A leucine sits on a helix of the target, an anti-sigma factor antagonist, between a glutamate and an aspartate one turn to either side. A nanobody binder is modelled against this partly greasy, partly acidic surface and a neighbouring strand. Every structure and binding outcome here is computed, and none is measured.

Target: MTFSLNVENESPSRTTLHLHGRLDAQTFNEFDLAMLDVLPGLPEGGTVVLDLSALAYISSAGLRSIAKIRRTMRARNGHTLLLNPQPQVRKVFDIVKAVPLNEVFANAQELDEYLDHMQRQITGDEPASHS

Starting binder: ELQLVESGGGLVQAGGSLTVSCAASGRGYSNYMMGWSRQAPGKERELVAGISRAGRTFYADTVKGRFTISRDNAKNTLYLQMNSLKPEDTAMYYCAARQLGRGIYDVAYWGQGTQVTVSG

This is the structural model for those sequences.
Amino acid sequence: MTFSLNVENESPSRTTLHLHGRLDAQTFNEFDLAMLDVLPGLPEGGTVVLDLSALAYISSAGLRSIAKIRRTMRARNGHTLLLNPQPQVRKVFDIVKAVPLNEVFANAQELDEYLDHMQRQITGDEPASHS
Amino acid sequence: ELQLVESGGGLVQAGGSLTVSCAASGRGYSNYMMGWSRQAPGKERELVAGISRAGRTFYADTVKGRFTISRDNAKNTLYLQMNSLKPEDTAMYYCAARQLGRGIYDVAYWGQGTQVTVSG
């Protein structure tokens, strides 16, 4: 599964981005490139909405992409909303909110191995117990 | 509808420079976000540089500081200036046109590619 993005301009001051597939080390560059076109189109104080309902996976690279969007919008007195994450993606956000990752994980690879494991368990990609 | 043709690839020594170009024909070139992707043998295609309709640029970390993307809307042409080339830059380089506002934001058109080979 790759990454795709649908852009919906709901009003002059609100744009909704519908994310599909995986936002990871192999796909985050395409998302970041798209943001160079999307975010400048919003006015001061505007809102970008990330609809995550079809996003199946997120890695630390994807988290950094979202953090860049949040920083960009904050600098323009705007807002970033994240909507409808799937259970495995929601778990990643819960972990990031609850745990100071720079104090737990030595590097991005270690973090991504942990996040990959947790997401795969929730989606059922890891074997169920048969022993 | 847009057609893309790359040119300017070739053999270059490590540390050297090369410019590849992408000529676009058809309608609406200025309305596309343009980019260069590359694919080395046995590897997946990767985005290396992009440029928005307004001229804002993006570079992958592996090429930042060495590569420069630019576009000339009057000539319907996209450029990639590659400096300080390394053997790992050896790949087929593809021009891509990306469209926003459709049902899926994705590459609408690819070129056939131009080969860049960097010898040590």
């Amino acid at each position: 599964m790759t990454f795709s993005l649908n852009v919906e301009n709901e009003s002059p001051s609100r744009t909704t981005l519908h994310l599909h597939g995986r936002l990871d080390a192999q796909t985050f560059n395409e998302f970041d490139l798209a943001m160079l076109d999307v975010l400048p189109g919003l006015p001061e104080g505007g809102t970008v909405v990330l609809d995550l309902s079809a996003l199946a996976y997120i890695s630390s690279a994807g988290l950094r992409s979202i953090a860049k969007i949040r920083r960009t919008m904050r600098a323009r007195n705007g807002h970033t909303l994240l909507l409808n994450p799937q259970p495995q993606v929601r778990k990643v956000f819960d972990i990031v909110k609850a745990v100071p990752l720079n104090e737990v994980f030595a590097n991005a690879q270690e973090l991504d191995e942990y996040l990959d494991h947790m997401q795969r368990q929730i989606t059922g990609d890891e074997p169920a117990s048969h022993s | 509808e847009l057609q893309l043709v790359e040119s300017g690839g070739g053999l270059v020594q490590a540390g050297g420079s090369l410019t590849v170009s992408c000529a676009a024909s058809g309608r609406g070139y200025s309305n596309y976000m343009m980019g260069w992707s590359r694919q080395a043998p046995g590897k997946e295609r990767e985005l290396v540089a992009g440029i928005s309709r307004a001229g804002r640029t993006f570079y992958a970390d592996t090429v930042k500081g060495r590569f420069t993307i630019s576009r000339d809307n009057a000539k319907n042409t996209l450029y990639l200036q590659m400096n300080s080339l390394k053997p790992e830059d050896t790949a087929m380089y593809y021009c891509a046109a990306r469209q926003l506002g459709r049902g899926i934001y994705d590459v609408a058109y690819w070129g056939q590619g131009t080969q860049v080979t960097v010898s040590g």

Residues are numbered sequentially along each chain, not by an antibody scheme. Each variant is made from the working design, the best so far, and compared with it.

## Arg102 to Tyr, Tyr105 to Val

In the binder's CDR3 loop, Arg102 has no steady contact, while Tyr105 rests on target Leu5 and Ala34 and makes a backbone hydrogen bond with Leu5. With Tyr102 and Val105, how does the binder compare?

It is predicted to bind worse. Tyr102 reaches target Glu8, and Val105 keeps the backbone bond but loses the packing. The missing ring may be the cost, though neither mutation is isolated here.

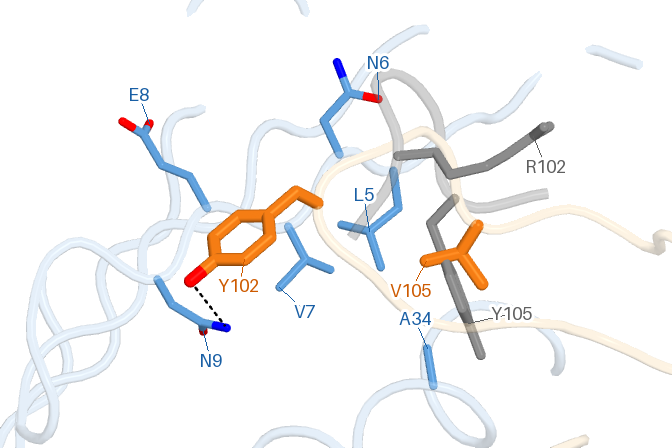
Tyr105 to Val and Arg102 to Tyr, old side chains gray and new ones orange, with target Leu5, Glu8 and Ala34 in blue. The close-ups each come from a single predicted structure, whose polar contacts are dashed; only those that persist from model to model count as bonds in the text.

## Ser52 to Trp, Arg56 to Ala

In CDR2, Ser52 touches target Leu36, and Arg56 lies against Leu36 and Pro40. Is binding tighter, looser or the same with Trp52 and Ala56?

Much looser, by prediction, with no reliable placement of the binder. Tryptophan may crowd the helix while alanine gives up contact.

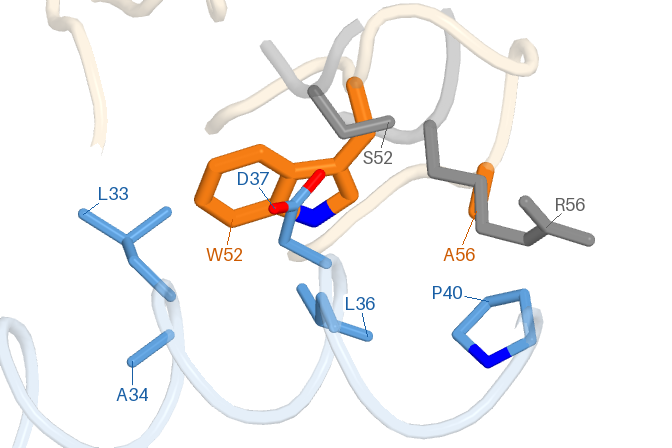
Ser52 to Trp and Arg56 to Ala beside target Leu36, Asp37 and Pro40.

## Ser52 to Thr, Arg98 to Tyr

Binder Ser52 meets target Leu36, while Arg98 in CDR3 forms a salt bridge with target Glu30 and leans on Leu33. Do Thr52 and Tyr98 enhance binding?

No, they sharply reduce predicted binding, and the binder's position becomes uncertain. Losing the charge pair is a plausible cause, but threonine may contribute.

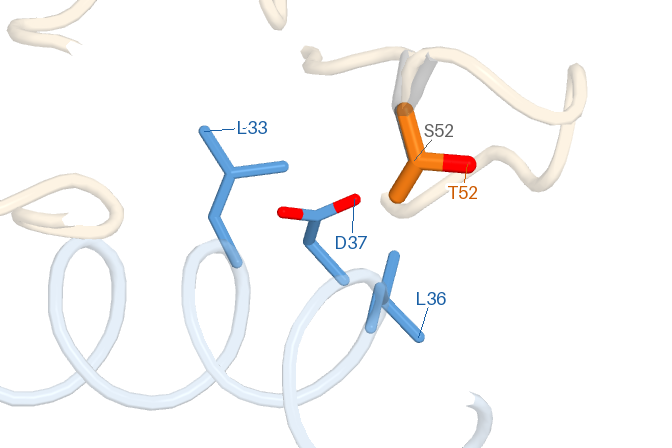
Ser52 to Thr, laid onto the working design's pose, near target Leu33, Leu36 and Asp37.

## Arg56 to Val, Arg98 to His

Binder Arg56 covers target Leu36 and Pro40, and binder Arg98 engages target Glu30 and Leu33. With valine and histidine in their places, does the binder hold on more or less avidly?

Far less avidly, the prediction suggests. No dependable complex emerges, perhaps because both replacements lack arginine's reach and steady positive charge beside an acidic helix.

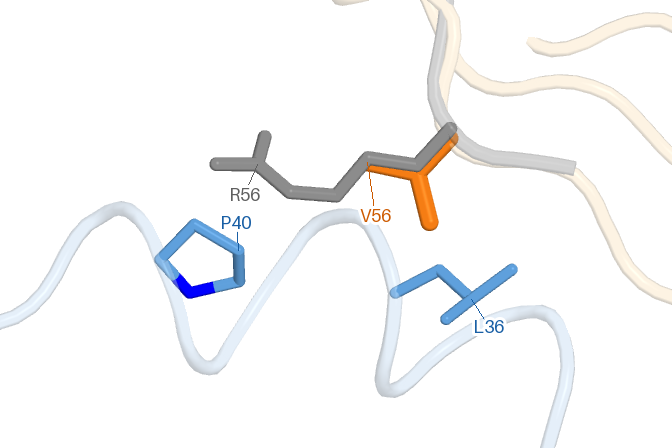
Arg56 to Val, laid onto the working design's pose, near target Leu36 and Pro40.

## Gly103 to Asn, Ile104 to Ser

Binder Gly103 grazes target Asn6, and Ile104 brushes Leu5 and Asn6. What verdict would you give Asn103 with Ser104?

Unfavourable; computed binding goes down. The same faint contacts remain, so they do not explain the drop.

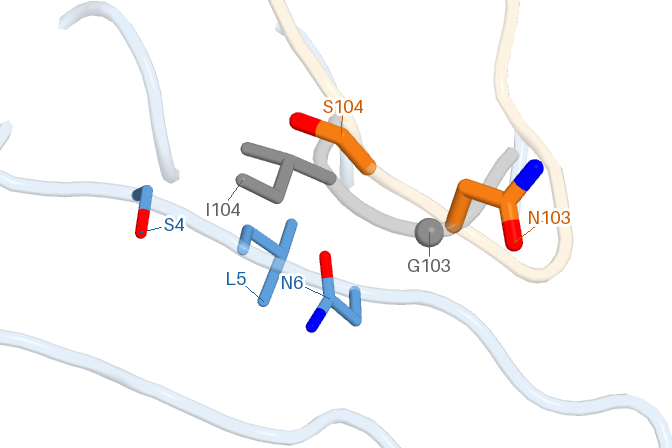
Ile104 to Ser and Gly103 to Asn alongside target Ser4, Leu5 and Asn6.

## Met33 to Phe

Met33, in the binder's CDR1, nestles against target Leu33, Ala34 and Asp37. How does phenylalanine compare?

It is predicted to bind far worse, with no trustworthy pose. A rigid ring probably cannot fit where the flexible methionine does.

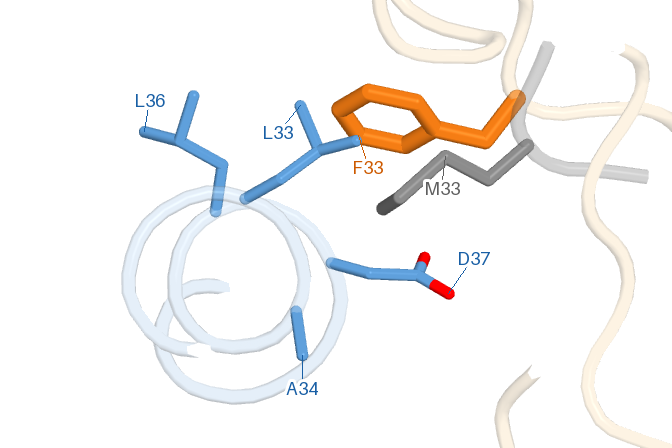
Met33 to Phe facing target Leu33, Ala34 and Asp37.

## Arg56 to Gly, Tyr105 to Phe

Binder Arg56 rests on target Leu36 and Pro40, and binder Tyr105 on target Leu5 and Ala34. Do Gly56 and Phe105 give tighter, looser or unchanged binding?

Looser, as modelled. Phe105 preserves tyrosine's packing and backbone bond, whereas Gly56 only skims target Leu36. The lost arginine is the likelier cause, although the missing hydroxyl could also matter.

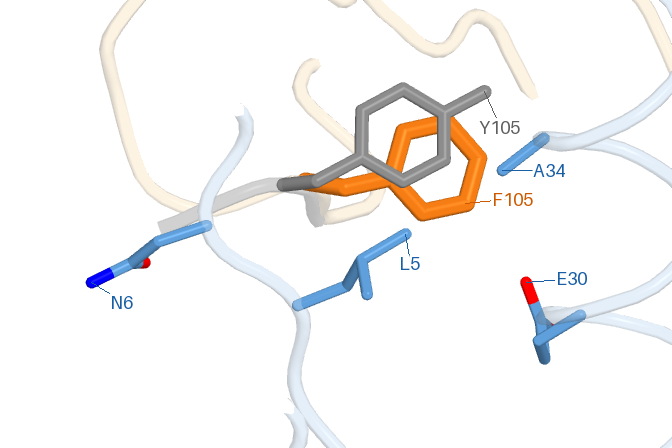
Tyr105 to Phe among target Leu5, Glu30 and Ala34.

## Arg98 to Tyr, Tyr105 to Leu

Binder Arg98 pairs with target Glu30, while binder Tyr105 spans strand and helix at target Leu5 and Ala34. Does the variant with Tyr98 and Leu105 enhance binding?

No, expected binding falls steeply, and the binder cannot be placed with confidence. Giving up both the salt bridge and the ring at 105 may leave CDR3 poorly anchored.

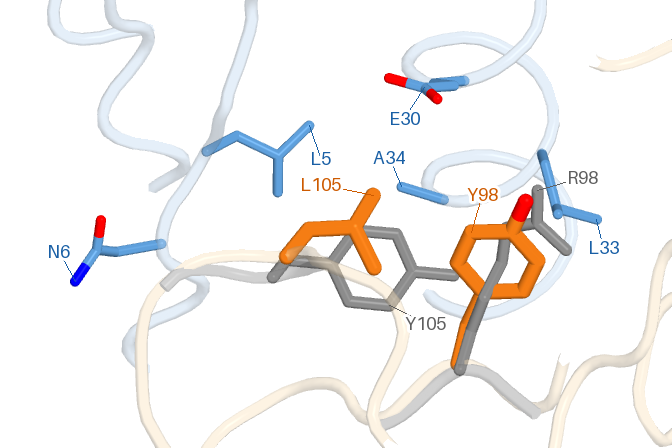
Tyr105 to Leu and Arg98 to Tyr with target Leu5, Glu30, Leu33 and Ala34.

## Leu100 to Ile

Leu100, in CDR3, touches target Asp37. After mutation to isoleucine, does the binder bind more or less avidly?

Much more avidly, by prediction, and this becomes the working design. Ile100 keeps the contact with target Asp37 and adds Ala34. The two side chains are the same size, so branching nearer the backbone probably fits this surface better.

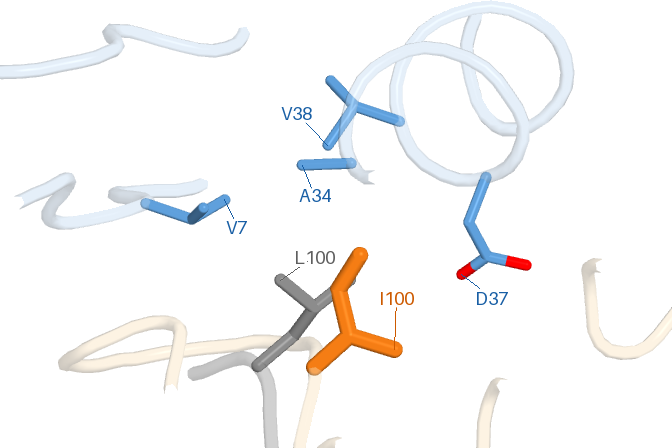
Leu100 to Ile near target Val7, Ala34, Asp37 and Val38.

## Met33 to Phe, Ile100 to Asn

Binder Met33 and Ile100 both contact target Ala34 and Asp37, and the methionine also reaches Leu33. What is your verdict on Phe33 with Asn100?

Strongly unfavourable; predicted binding drops and no clear pose remains. Phenylalanine has this effect alone, so any added cost of the polar asparagine is hidden.

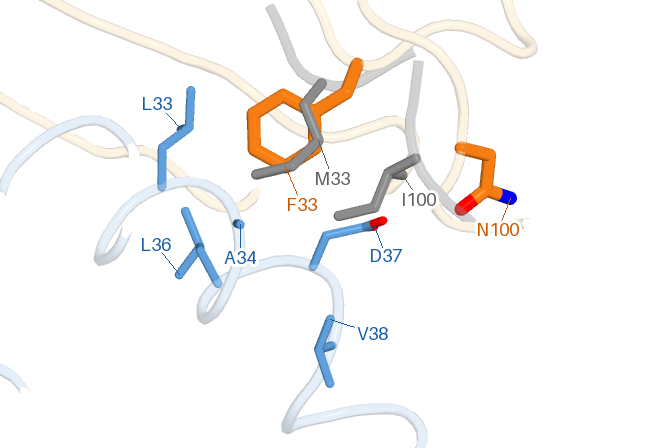
Met33 to Phe and Ile100 to Asn opposite target Leu33, Ala34 and Asp37.

## Gly55 to Asp, Phe58 to Leu

In CDR2, Gly55 makes no lasting contact, and Phe58 lies on target Asn29 and Asp32. How does a binder with Asp55 and Leu58 compare?

It is predicted to bind better, and both mutations are carried forward. Leu58 keeps those contacts and adds target Leu33 and Leu36, although binder Met33 loses target Leu33 and Ala34, and framework Leu47 also leaves Leu33. Leucine may settle among the helix's leucines more easily than a flat ring. Asp55 finds no steady partner, but an effect on loop shape cannot be excluded.

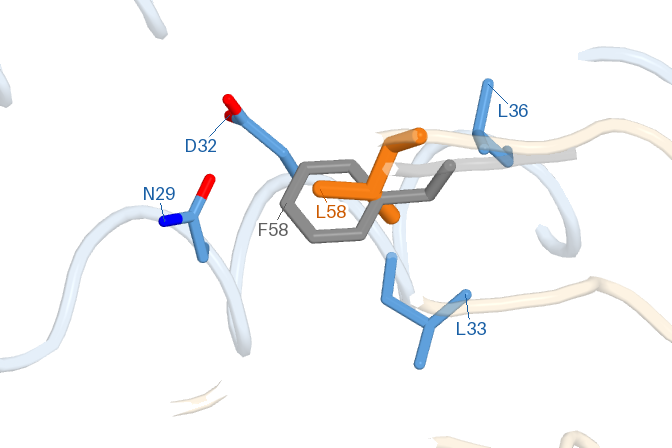
Phe58 to Leu against target Asn29, Asp32, Leu33 and Leu36.

## Thr57 to Ile, Arg98 to Tyr

Binder Thr57 just reaches target Leu36, while binder Arg98 holds its salt bridge to target Glu30. With Ile57 and Tyr98, is binding tighter, looser or the same?

Looser, in the prediction. Ile57 stays peripheral, and Tyr98 touches target Glu30 and Leu33, hydrogen bonding to the glutamate. Nearby packing shifts, and binder Tyr105 loses a hydrogen bond that it makes to Glu30 in the working design. A neutral hydroxyl seems a poor substitute for a positive charge.

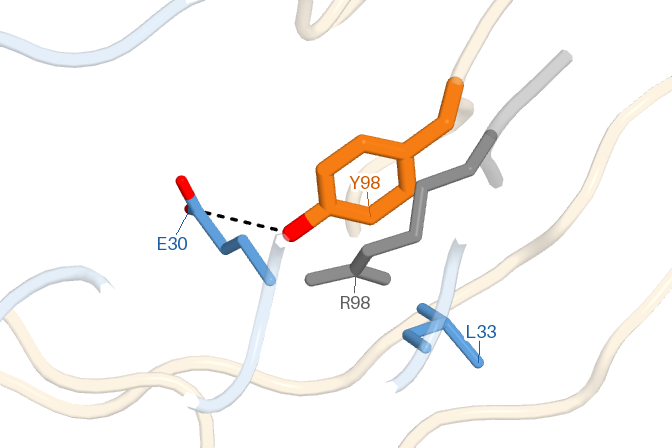
Arg98 to Tyr beside target Glu30 and Leu33.

## Arg98 to Trp

Binder Arg98 offers charge to target Glu30 and packing to Leu33. Does tryptophan enhance binding?

No, it greatly reduces computed binding. Trp98 still meets target Leu33, but the salt bridge disappears, as does the hydrogen bond from binder Tyr105 to Glu30. Binder Met33 regains some packing, apparently too little to compensate. This single mutation gives the clearest sign that the glutamate needs its partner.

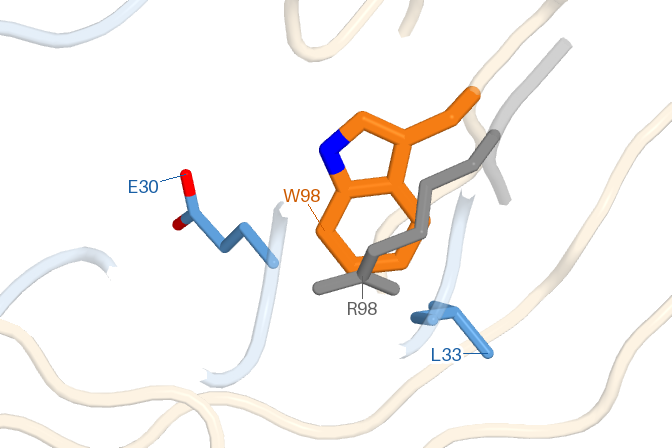
Arg98 to Trp beside target Glu30 and Leu33.

## Arg56 to Tyr, Arg98 to Asn

Binder Arg56 lies along target Leu36 and Pro40, and binder Arg98 along target Glu30 and Leu33. With Tyr56 and Asn98, is binding more or less avid?

Far less avid, it seems from the model, which yields no convincing pose. Short, neutral asparagine cannot form the salt bridge, a likely cause, while tyrosine's share is unknown.

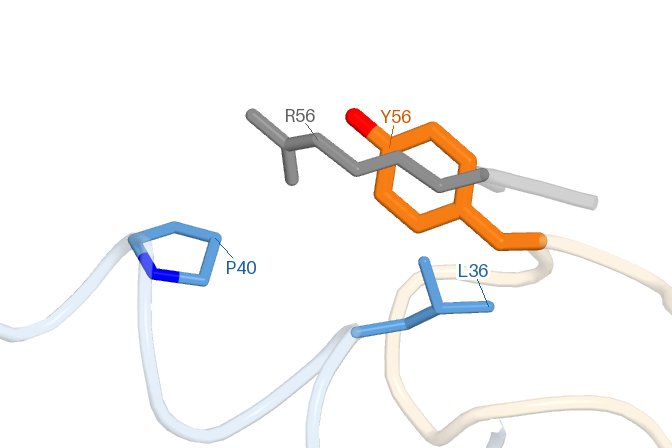
Arg56 to Tyr next to target Leu36 and Pro40.

## Tyr105 to Val

Binder Tyr105 contacts target Leu5 and Ala34, with hydrogen bonds to the Leu5 backbone and to Glu30. What verdict would you give valine on its own?

Unfavourable; predicted binding goes down. Val105 retains the backbone bond and packing with target Leu5 but misses Ala34 and Glu30. It appears too short to link strand and helix.

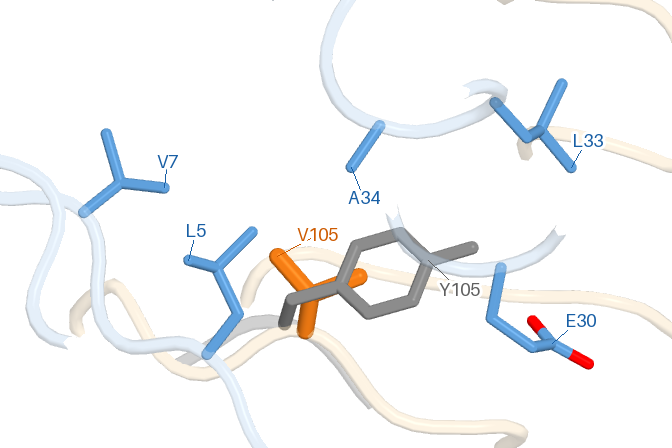
Tyr105 to Val among target Leu5, Glu30 and Ala34.

## Met33 to Ile, Gly101 to Arg

Binder Met33 now rests only on target Asp37, and Gly101 in CDR3 has no regular contact. How does the variant with Ile33 and Arg101 compare?

It is predicted to bind better and becomes the working design. Ile33 touches target Leu33 as well as Asp37. Binder Leu47 returns to target Leu33 and binder Arg98 adds packing against Glu30, while binder Ser52 and Leu58 leave target Leu36.

Compact isoleucine may seat the helix better. Arg101 has no stable contact, but its charge could suit the acidic surface, so neither mutation earns sole credit.

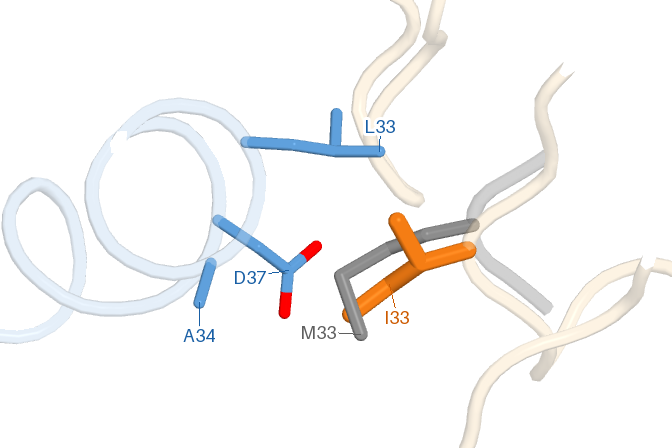
Met33 to Ile facing target Leu33, Ala34 and Asp37.

## Ile33 to His

Binder Ile33 sits against target Leu33 and Asp37. Is binding tighter, looser or the same with histidine?

Much looser, as computed. His33 touches the same residues, but binder Ser52 and Arg53 lose their packing against target Asp37, with the serine shifting to Leu36. Together with the phenylalanine results, this suggests that rings fit poorly here, and burying a polar one may carry its own cost.

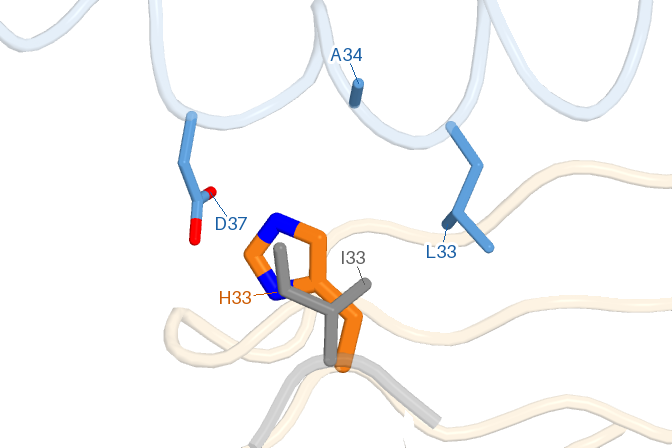
Ile33 to His facing target Leu33, Ala34 and Asp37.

## The design and its interface

The best design overall carries Met33 to Ile, Gly55 to Asp, Phe58 to Leu, Leu100 to Ile and Gly101 to Arg. It is predicted to bind far better than the start, with a confidently modelled interface.

Final binder: ELQLVESGGGLVQAGGSLTVSCAASGRGYSNYIMGWSRQAPGKERELVAGISRADRTLYADTVKGRFTISRDNAKNTLYLQMNSLKPEDTAMYYCAARQIRRGIYDVAYWGQGTQVTVSG

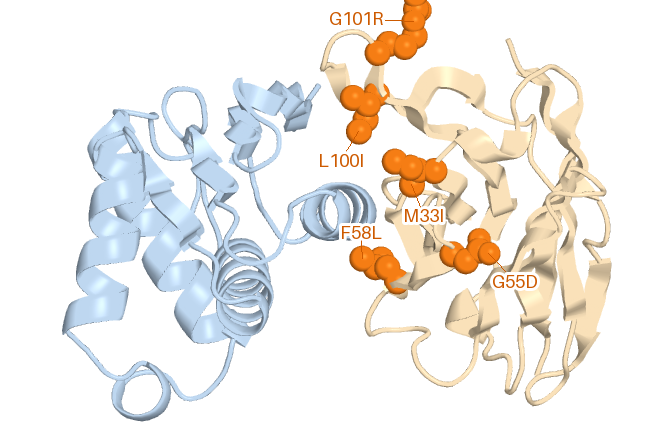
The whole final complex, target pale blue and binder pale orange, with side chains that differ from the start as orange spheres.

The predictions favour a binder that pairs with the acids on either side of target Leu33. Binder Arg98 forms a salt bridge with target Glu30, and every variant replacing it fares worse. Binder Arg53 does the same with target Asp37, though it is never varied.

Around those charges, the predictions favour aliphatic side chains. Binder Ile33 and Leu58, each introduced with a second mutation, join Leu47 around target Leu33. Isoleucine is strongly preferred to leucine at binder position 100, where it meets target Val7 in the final model.

At the edges, binder Arg56 supplies a long side chain over target Leu36 and Pro40. Binder Gly103 and Tyr105 make backbone hydrogen bonds to target Val7 and Leu5, and the tyrosine also reaches Glu30 and Ala34 on the helix.

The predictions argue against rings at binder position 33, loss of the arginine at 98 and a short side chain at 105. On the weaker evidence of paired mutations, they also discourage bulk at 52, trimming Arg56 and replacing Gly103 and Ile104 with polar residues.